# Tuning a nanobody against a Thermococcus DUF835 protein

The target is a DUF835 domain-containing protein from the archaeon Thermococcus, and the sequence used here may be just one domain of it.

Target: MPALKEIAELDSGVVLITGDAKRLVRMYLTEWSRRGKTILIEYIPFQIDGEVYIGSPYEGTSFDAYRIVNPLSRSKAEREKLHRWLARNRDKLILLYEGKYVKDSITRYAIRELIDYLIAYKRETVGFERIDVMRFEDGKIVESRTYVRRR

The site spans a helix carrying the target's Y109 and R112, a loop around its D104, and strands that include L118, M134 and K140 through S144.

The binder is a 124-residue nanobody that starts without a reliable docked position. Its residues are numbered sequentially, not by an antibody scheme.

Starting design: QVQLVESGGGLVQAGDSLRVSCAGSGFFSSMKNMGWFRQAPGKEREFVASISDGGSTNYADSVRGRFTISRDNAESMMYLQMNSLKPEDTAVYYCAAIPYPIPDPSDDFKYNYWGQGTQVTVSS

In silico complex, binder last:
């Protein structure tokens, strides 16, 4: 899956991953750690190979990469705080993970201006999975790939 | 690069028919998927219908059998024929387009281009 490999090799950018995709999140963080990135994990512990730091992205120490959770399902005040932080940290490597479905289209559209990639993971029936990979420029999709495989 | 303008909305009675149109400019014929969405006051925007460049269509369950989407690439037009209209169909109707295939055309997040909307009001 070439589009997924491209994302694993990033030095900077904002990647939103949606769906039941913890395995994919673990894969990226493990690979980034193997590449020597220092990684901050926002609050919820996540097992990967390598050493990570757990805390708030808004506090003191700068890191090479970040895993941030629930970017769409947090409160409006927390979303605005996160959006301001994302705009100021475009030189970082940022993984946003949203496992919950968010109905509000305004909330979903607002984050498009702040992401470079969306990976949408969906389990299909009979043990298949679908992985949609979209690349963004200025809030518009400029490239899209869909992979379907047995898992 | 693409501009979309809806027209043909209006006030009709329950049971009436109405056709709304989406006029496109720019690279209309390169759009791999187009669709209609609607938003009633105080509600989330919802999927109505979609059509691919190959003519494959999808419909929301609430409109299936009553609404027909069609597309004319030569004239840069997309249409929604709405028959047997109900008060529940009252909404602003938006056309949308994207130049890439999408596996779930009902997902409004994945469309790049949008019109400004046309009001359809169905009185009881």
């Amino acid at each position: 899956m070439p589009a997924l490999k491209e994302i694993a090799e990033l030095d900077s950018g904002v990647v939103l991953i949606t769906g039941d995709a913890k395995r994919l999140v673990r894969m990226y963080l493990t690979e980034w750690s193997r590449r020597g990135k220092t990684i901050l994990i926002e609050y919820i512990p996540f097992q990967i190979d390598g050493e990570v730091y757990i805390g708030s992205p808004y506090e003191g120490t700068s890191f090479d990469a970040y895993r941030i959770v629930n970017p769409l399902s947090r409160s409006k005040a927390e979303r605005e705080k996160l959006h301001r932080w994302l705009a100021r940290n475009r030189d970082k490597l940022i993984l946003l993970y949203e496992g919950k479905y968010v109905k509000d289209s305004i909330t979903r559209y607002a984050i498009r201006e702040l992401i470079d990639y969306l990976i949408a993971y969906k389990r299909e029936t009979v043990g298949f999975e679908r992985i949609d990979v979209m690349r963004f420029e200025d809030g518009k999709i400029v490239e899209s790939r869909t992979y379907v495989r047995r898992r | 690069q693409v501009q979309l303008v809806e027209s043909g909305g209006g006030l009709v009675q329950a049971g009436d028919s109405l056709r709304v149109s989406c006029a496109g400019s720019g690279f209309f014929s390169s759009m791999k998927n187009m669709g209609w969405f609607r938003q009633a006051p105080g509600k989330e925007r919802e999927f109505v219908a979609s059509i691919s460049d190959g003519g494959s269509t999808n419909y929301a369950d609430s409109v299936r059998g009553r609404f027909t989407i069609s597309r004319d690439n030569a004239e840069s037009m997309m249409y929604l024929q709405m028959n047997s209209l109900k008060p529940e169909d009252t909404a602003v109707y938006y056309c949308a387009a994207i130049p890439y295939p999408i596996p779930d055309p009902s997902d409004d997040f994945k469309y790049n281009y949008w019109g400004q909307g046309t009001q359809v009001t169905v009185s009881s």

All structures and binding outcomes here come from computation, and none is measured. Each trial applies one or more swaps to the template, the best design so far. Swaps sit in the binder's CDR3 loop unless noted.

## Trial 1: I98V, D108V, Y111R

These swaps shorten an isoleucine, remove an acid and replace a ring with a positive charge. The old residues have no contacts we can trust.

Computed binding goes down. The variant finds no stable placement either, so contacts cannot explain the drop, and the start remains the template.

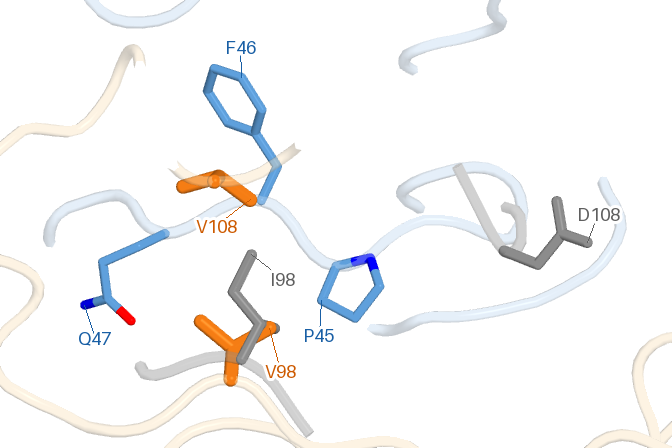
D108V and I98V overlaid near the target's P45, F46 and Q47, with old side chains gray, new ones orange and target residues blue. Each close-up shows one of several predicted models, with close polar atoms joined by dashes; a bond that most other predictions lack is treated as absent in the text.

## Trial 2: Y100N, F109Y

One aromatic residue becomes a small amide and another gains a hydroxyl. Neither has a known partner on the target.

The pair is predicted to be harmful and is dropped. Docking stays uncertain, though both swaps add polarity to a loop that may need hydrophobic surface.

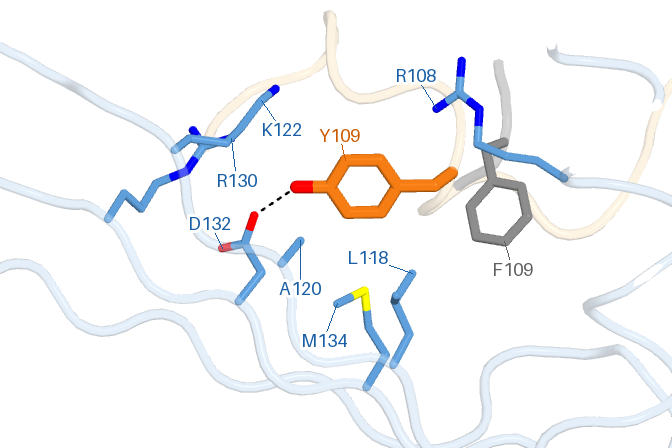
F109Y near the target's L118, R130, D132 and M134.

## Trial 3: F109V

The binder's F109, still without defined contacts, trades its ring for a small branched side chain.

Computed binding falls, again with no dependable pose. Valine is hydrophobic too, so size or shape probably matters here. The phenylalanine stays.

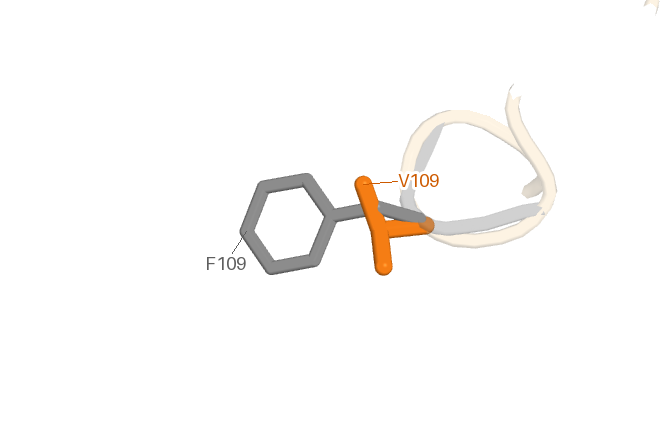
F109V in overlay, with no target residue close enough to draw.

## Trial 4: P101T, P103A, D108M

Two prolines are replaced and an acid becomes methionine, all at positions with no established contacts.

This set is predicted to be harmful, and the template stands. Losing prolines may loosen the loop, but no trustworthy complex emerges to check that against.

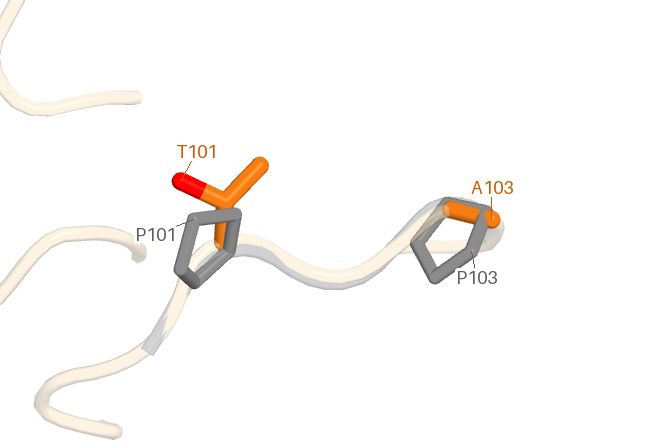
P103A and P101T in overlay, with no target residue within drawing range.

## Trial 5: D107T, F109W, Y111R

An acid goes, a ring grows and a tyrosine becomes arginine. What the old residues touch is unknown.

Computed binding goes down, so none is kept. With the binder still unplaced, there is no structural explanation.

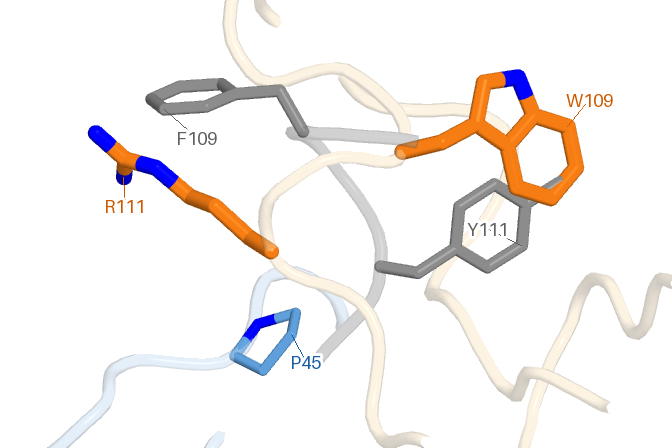
F109W and Y111R overlaid near the target's P45.

## Trial 6: Y100F

The binder's Y100, with no assigned contacts, loses only its hydroxyl.

The swap is predicted to be helpful, and this becomes the template. The nanobody now docks convincingly, with F100 lying along the target's I141, V142, E143 and S144. Burying a hydroxyl without a hydrogen-bond partner is costly, which may be why a plain ring suits this strand better.

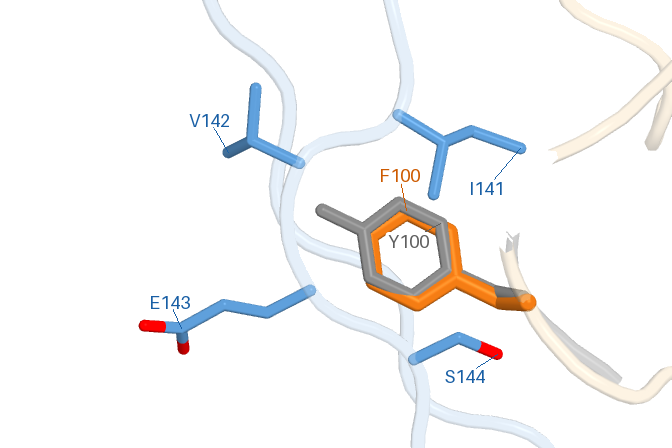
Y100F beside the target's I141 through S144.

## Trial 7: I98F, D104R

The binder's I98 rests against the target's I141, while its D104 only grazes the target's K122 and R130. One swap adds bulk and the other reverses a charge.

Computed binding goes down sharply and the docking is lost, so the template stays. The ring may crowd the interface, and arginine may be repelled by those two basic residues.

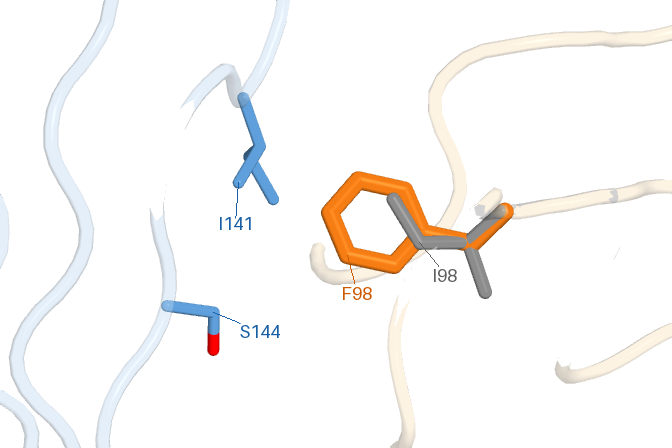
I98F overlaid near the target's I141 and S144.

## Trial 8: I98F

Now the isoleucine touching the target's I141 is swapped alone.

It is predicted to be harmful and is discarded. The pose again becomes unreliable, suggesting a poor fit for a ring. The drop is smaller than in trial 7, so D104R probably carries its own cost.

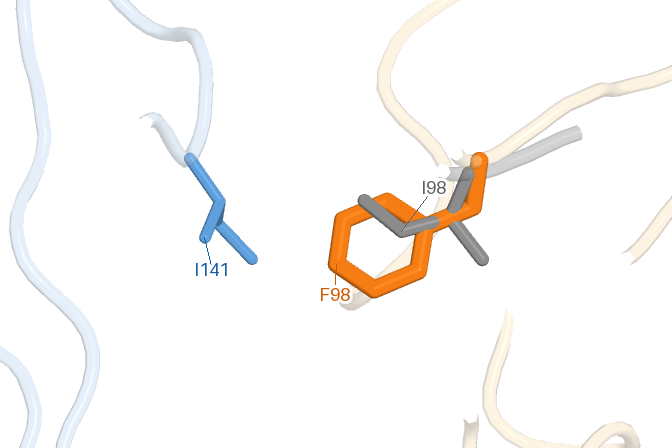
I98F next to the target's I141.

## Trial 9: I98F, F100Y, Y111W

The binder's I98 and F100 both touch the target's strand at I141. Its Y111 makes backbone hydrogen bonds to the target's Y109 and R112.

The trio is predicted to be very harmful, leaving the template in place. No clear pose survives. I98F and the restored hydroxyl are both already suspect, so this says little about tryptophan.

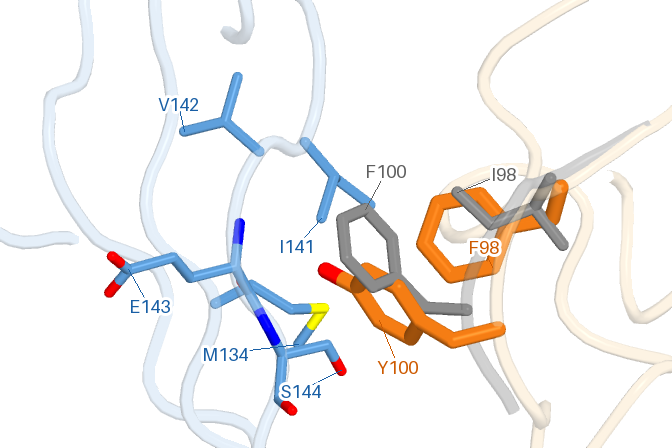
F100Y and I98F overlaid near the target's M134 and I141 through S144.

## Trial 10: P103N, Y111V

The binder's P103 sits against the target's R130 and T146, and Y111 hydrogen-bonds to the target's helix through the backbone.

Computed binding plunges, the pose dissolves and both swaps are dropped. Either could alter the loop's shape, since proline restrains the backbone and valine has different conformational preferences from tyrosine.

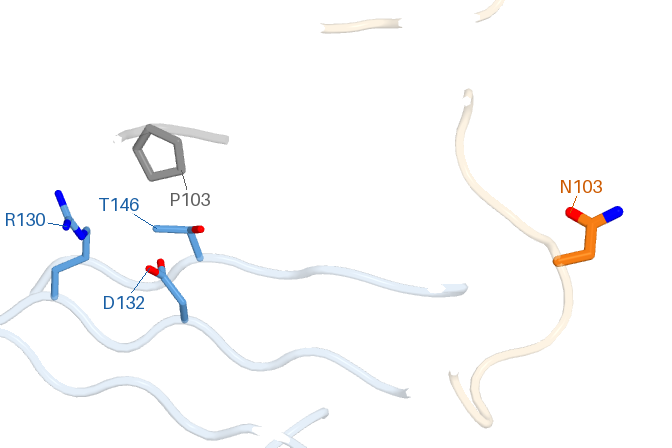
P103N overlaid near the target's R130, D132 and T146.

## Trial 11: N112R

The binder's N112 hydrogen-bonds to the target's R112 and to the backbone of I141. It also nestles against K140 and I141, with its own backbone bonding to K140.

This single swap is predicted to be very harmful, and the binder no longer settles. A compact, neutral amide can link helix and strand, whereas arginine likely brings too much length and positive charge between two basic residues. Asparagine stays.

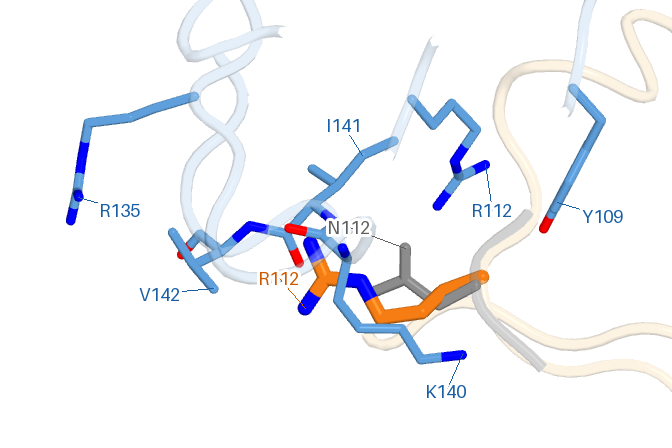
N112R overlaid among the target's Y109, R112, K140 and I141.

## Trial 12: F100M, K110Y

The binder's F100 covers the target's I141 through S144. Its K110 touches the target's M134 and forms a salt bridge with D132, but also sits near the positive R130.

Computed binding goes up, and both swaps enter the template. M100 covers the same stretch, while Y110 meets the target's M134 and I141. The binder's P103 and F109 gain the target's M134 and F136, respectively, and P101 gains a backbone hydrogen bond to S144. The binder's I98 and framework E44 lose contacts.

Hydrophobic packing and relief from repulsion may outweigh the lost salt bridge, though neither swap is tested alone.

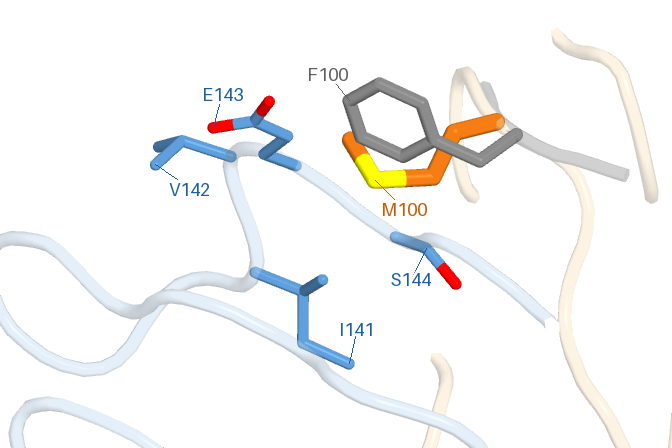
F100M along the target's I141 through S144.

## Trial 13: D108F, Y111A

The binder's D108 brushes the target's S105, R108, Y109 and R112. Its Y111 has a backbone hydrogen bond to that same R112.

Together the swaps are predicted to be very harmful, and are set aside. No credible pose remains. Alanine can make the same backbone bond, so the cause may be lost support from the tyrosine ring, a poorly fitting phenylalanine, or both.

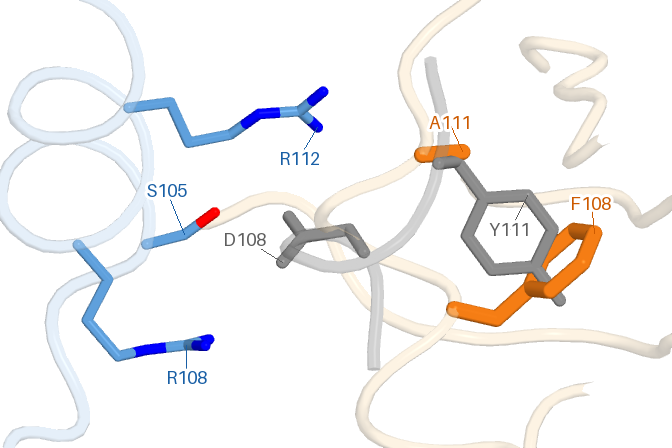
D108F and Y111A overlaid near the target's S105, R108 and R112.

## Trial 14: S52T, Y110F

The binder's S52, in CDR2, has no consistent target contact. Its Y110 leans on the target's M134 and I141.

The pair is predicted to be harmless, with no clear gain, so the template is unchanged. T52 stays off the interface, F110 adds the target's L118, and the binder's I98 regains I141. The ring at position 110 seems to matter more than its hydroxyl.

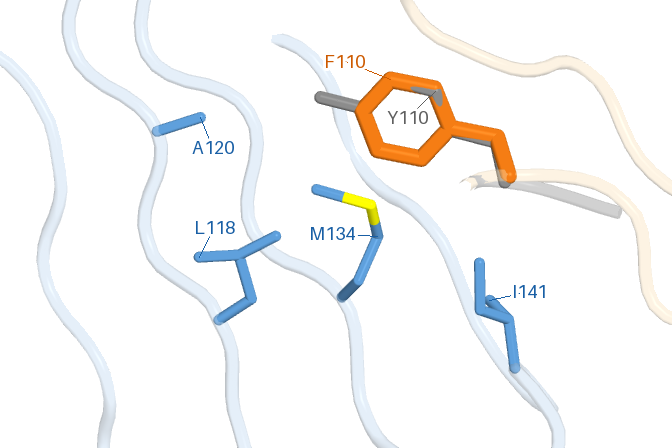
Y110F among the target's L118, A120, M134 and I141.

## Trial 15: Y113R

The binder's Y113, which makes no lasting contact with the target, becomes arginine.

Computed binding drops steeply and the placement turns uncertain, so tyrosine is retained. Contacts do not explain this. The ring may support the loop, or the target's nearby K140 may repel the new charge.

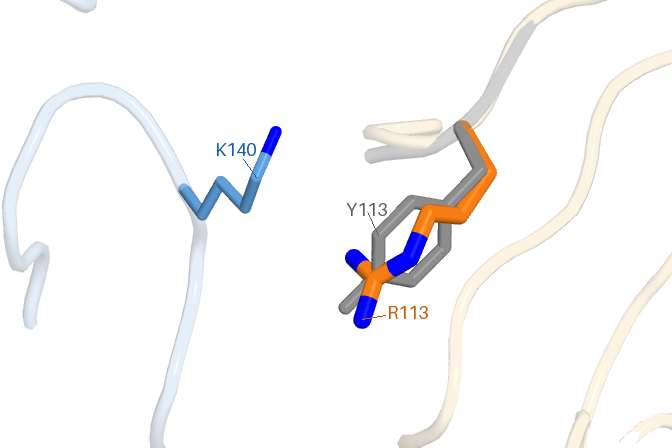
Y113R overlaid near the target's K140.

## Trial 16: P101Y, P103V

The binder's P101 makes a backbone hydrogen bond to the target's S144, and P103 presses on the target's D132 and M134.

Replacing them is predicted to be harmful, so both prolines stay. The complex holds, but Y101 makes no steady contact and V103 keeps only D132. The prolines may shape this turn to fit the target's strands.

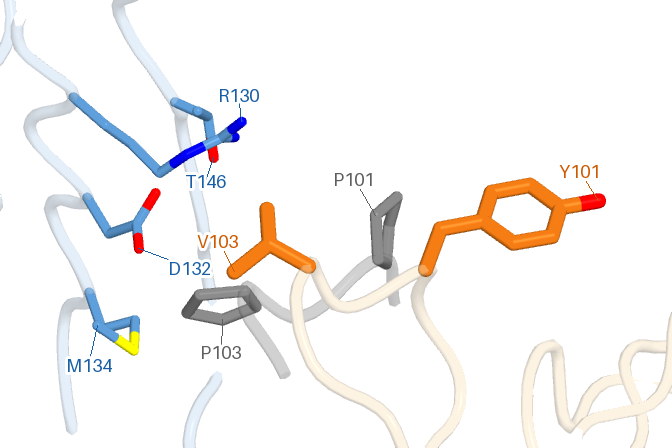
P103V and P101Y near the target's R130, D132, M134 and T146.

## Trial 17: M100F, D107Q, D108L

The binder's M100 lies along the target's I141 through S144. Its D107 forms a salt bridge with the target's R108, and its D108 skims the helix and adjoining loop.

Computed binding goes up, and all three swaps join the template. F100 keeps the strand contacts, and Q107 touches the target's D104. L108 fits against the target's D104, S105, I106 and Y109, and the backbones of both L108 and F109 hydrogen-bond to that D104. The binder's I98 regains I141, while P101 loses its bond to S144.

Removing two negative charges may let the loop approach the acidic target residue, with leucine adding hydrophobic contact. The credit belongs to the set.

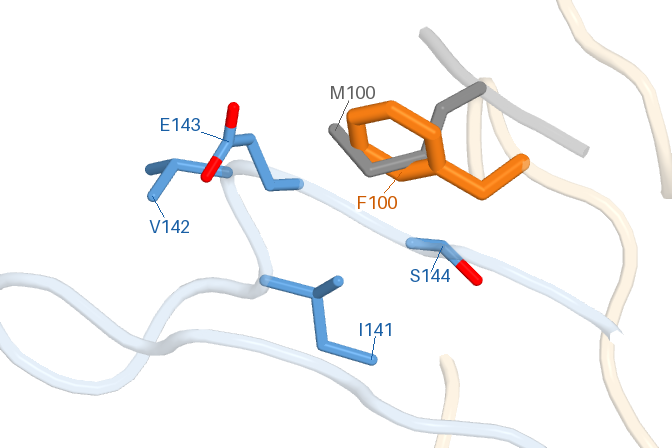
M100F against the target's I141 through S144.

## Trial 18: F109W, Y110D

The binder's F109 sits among the target's Y109, R112, L118 and F136, with backbone hydrogen bonds to D104 and R112. Its Y110 covers the target's L118 and M134.

The swaps are predicted to be very harmful, and the template stays. The docking falls apart. Tryptophan may overfill its space, and aspartate would put a charge on a hydrophobic patch.

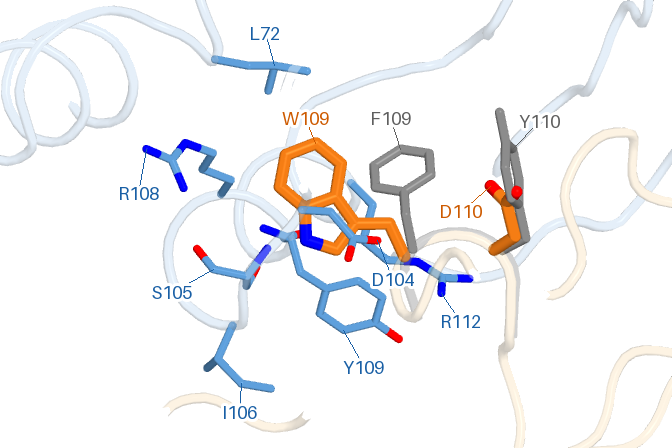
F109W and Y110D overlaid near the target's D104, I106, Y109 and R112.

## What this target wants

The best design comes from trial 17 and carries Y100F, D107Q, D108L and K110Y. Its computed binding is far above the start's, with a confidently modelled interface.

Final design: QVQLVESGGGLVQAGDSLRVSCAGSGFFSSMKNMGWFRQAPGKEREFVASISDGGSTNYADSVRGRFTISRDNAESMMYLQMNSLKPEDTAVYYCAAIPFPIPDPSQLFYYNYWGQGTQVTVSS

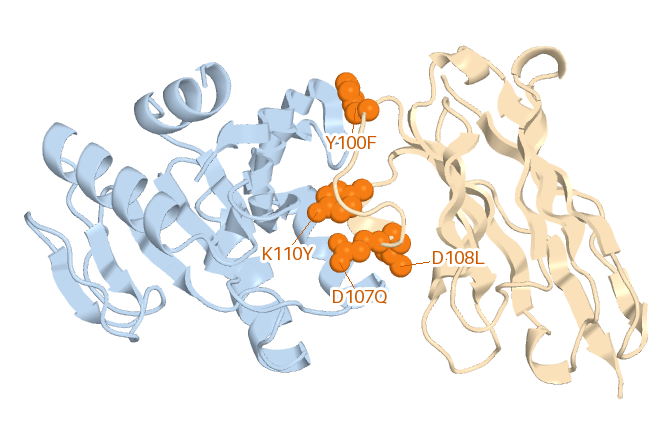
The final complex, with the target pale blue, the binder pale orange and side chains that differ from the start as orange spheres.

The predictions favor a CDR3 that lays hydrophobic side chains across the target's strands. On the binder, that means isoleucine at 98, phenylalanine or methionine at 100, phenylalanine at 109, and tyrosine or phenylalanine at 110. Together they cover the target's L118, M134, F136 and I141 through S144. Prolines at binder positions 101 and 103 are favored as a pair.

Near the target's D104, the favored combination is neutral Q107 and hydrophobic L108. The binder's Y111 bonds to the helix through its backbone, and its compact N112 links the target's R112 to I141. From the framework, R45 touches the target's I106 and W114 hydrogen-bonds to the target's Y109.

The predictions argue against a ring at binder position 98, a hydroxyl at 100, valine at 109, and especially arginine at 112 or 113. Charge at 110, arginine at 104 and replacements for Y111 also look unfavorable, though those are seen only alongside other swaps.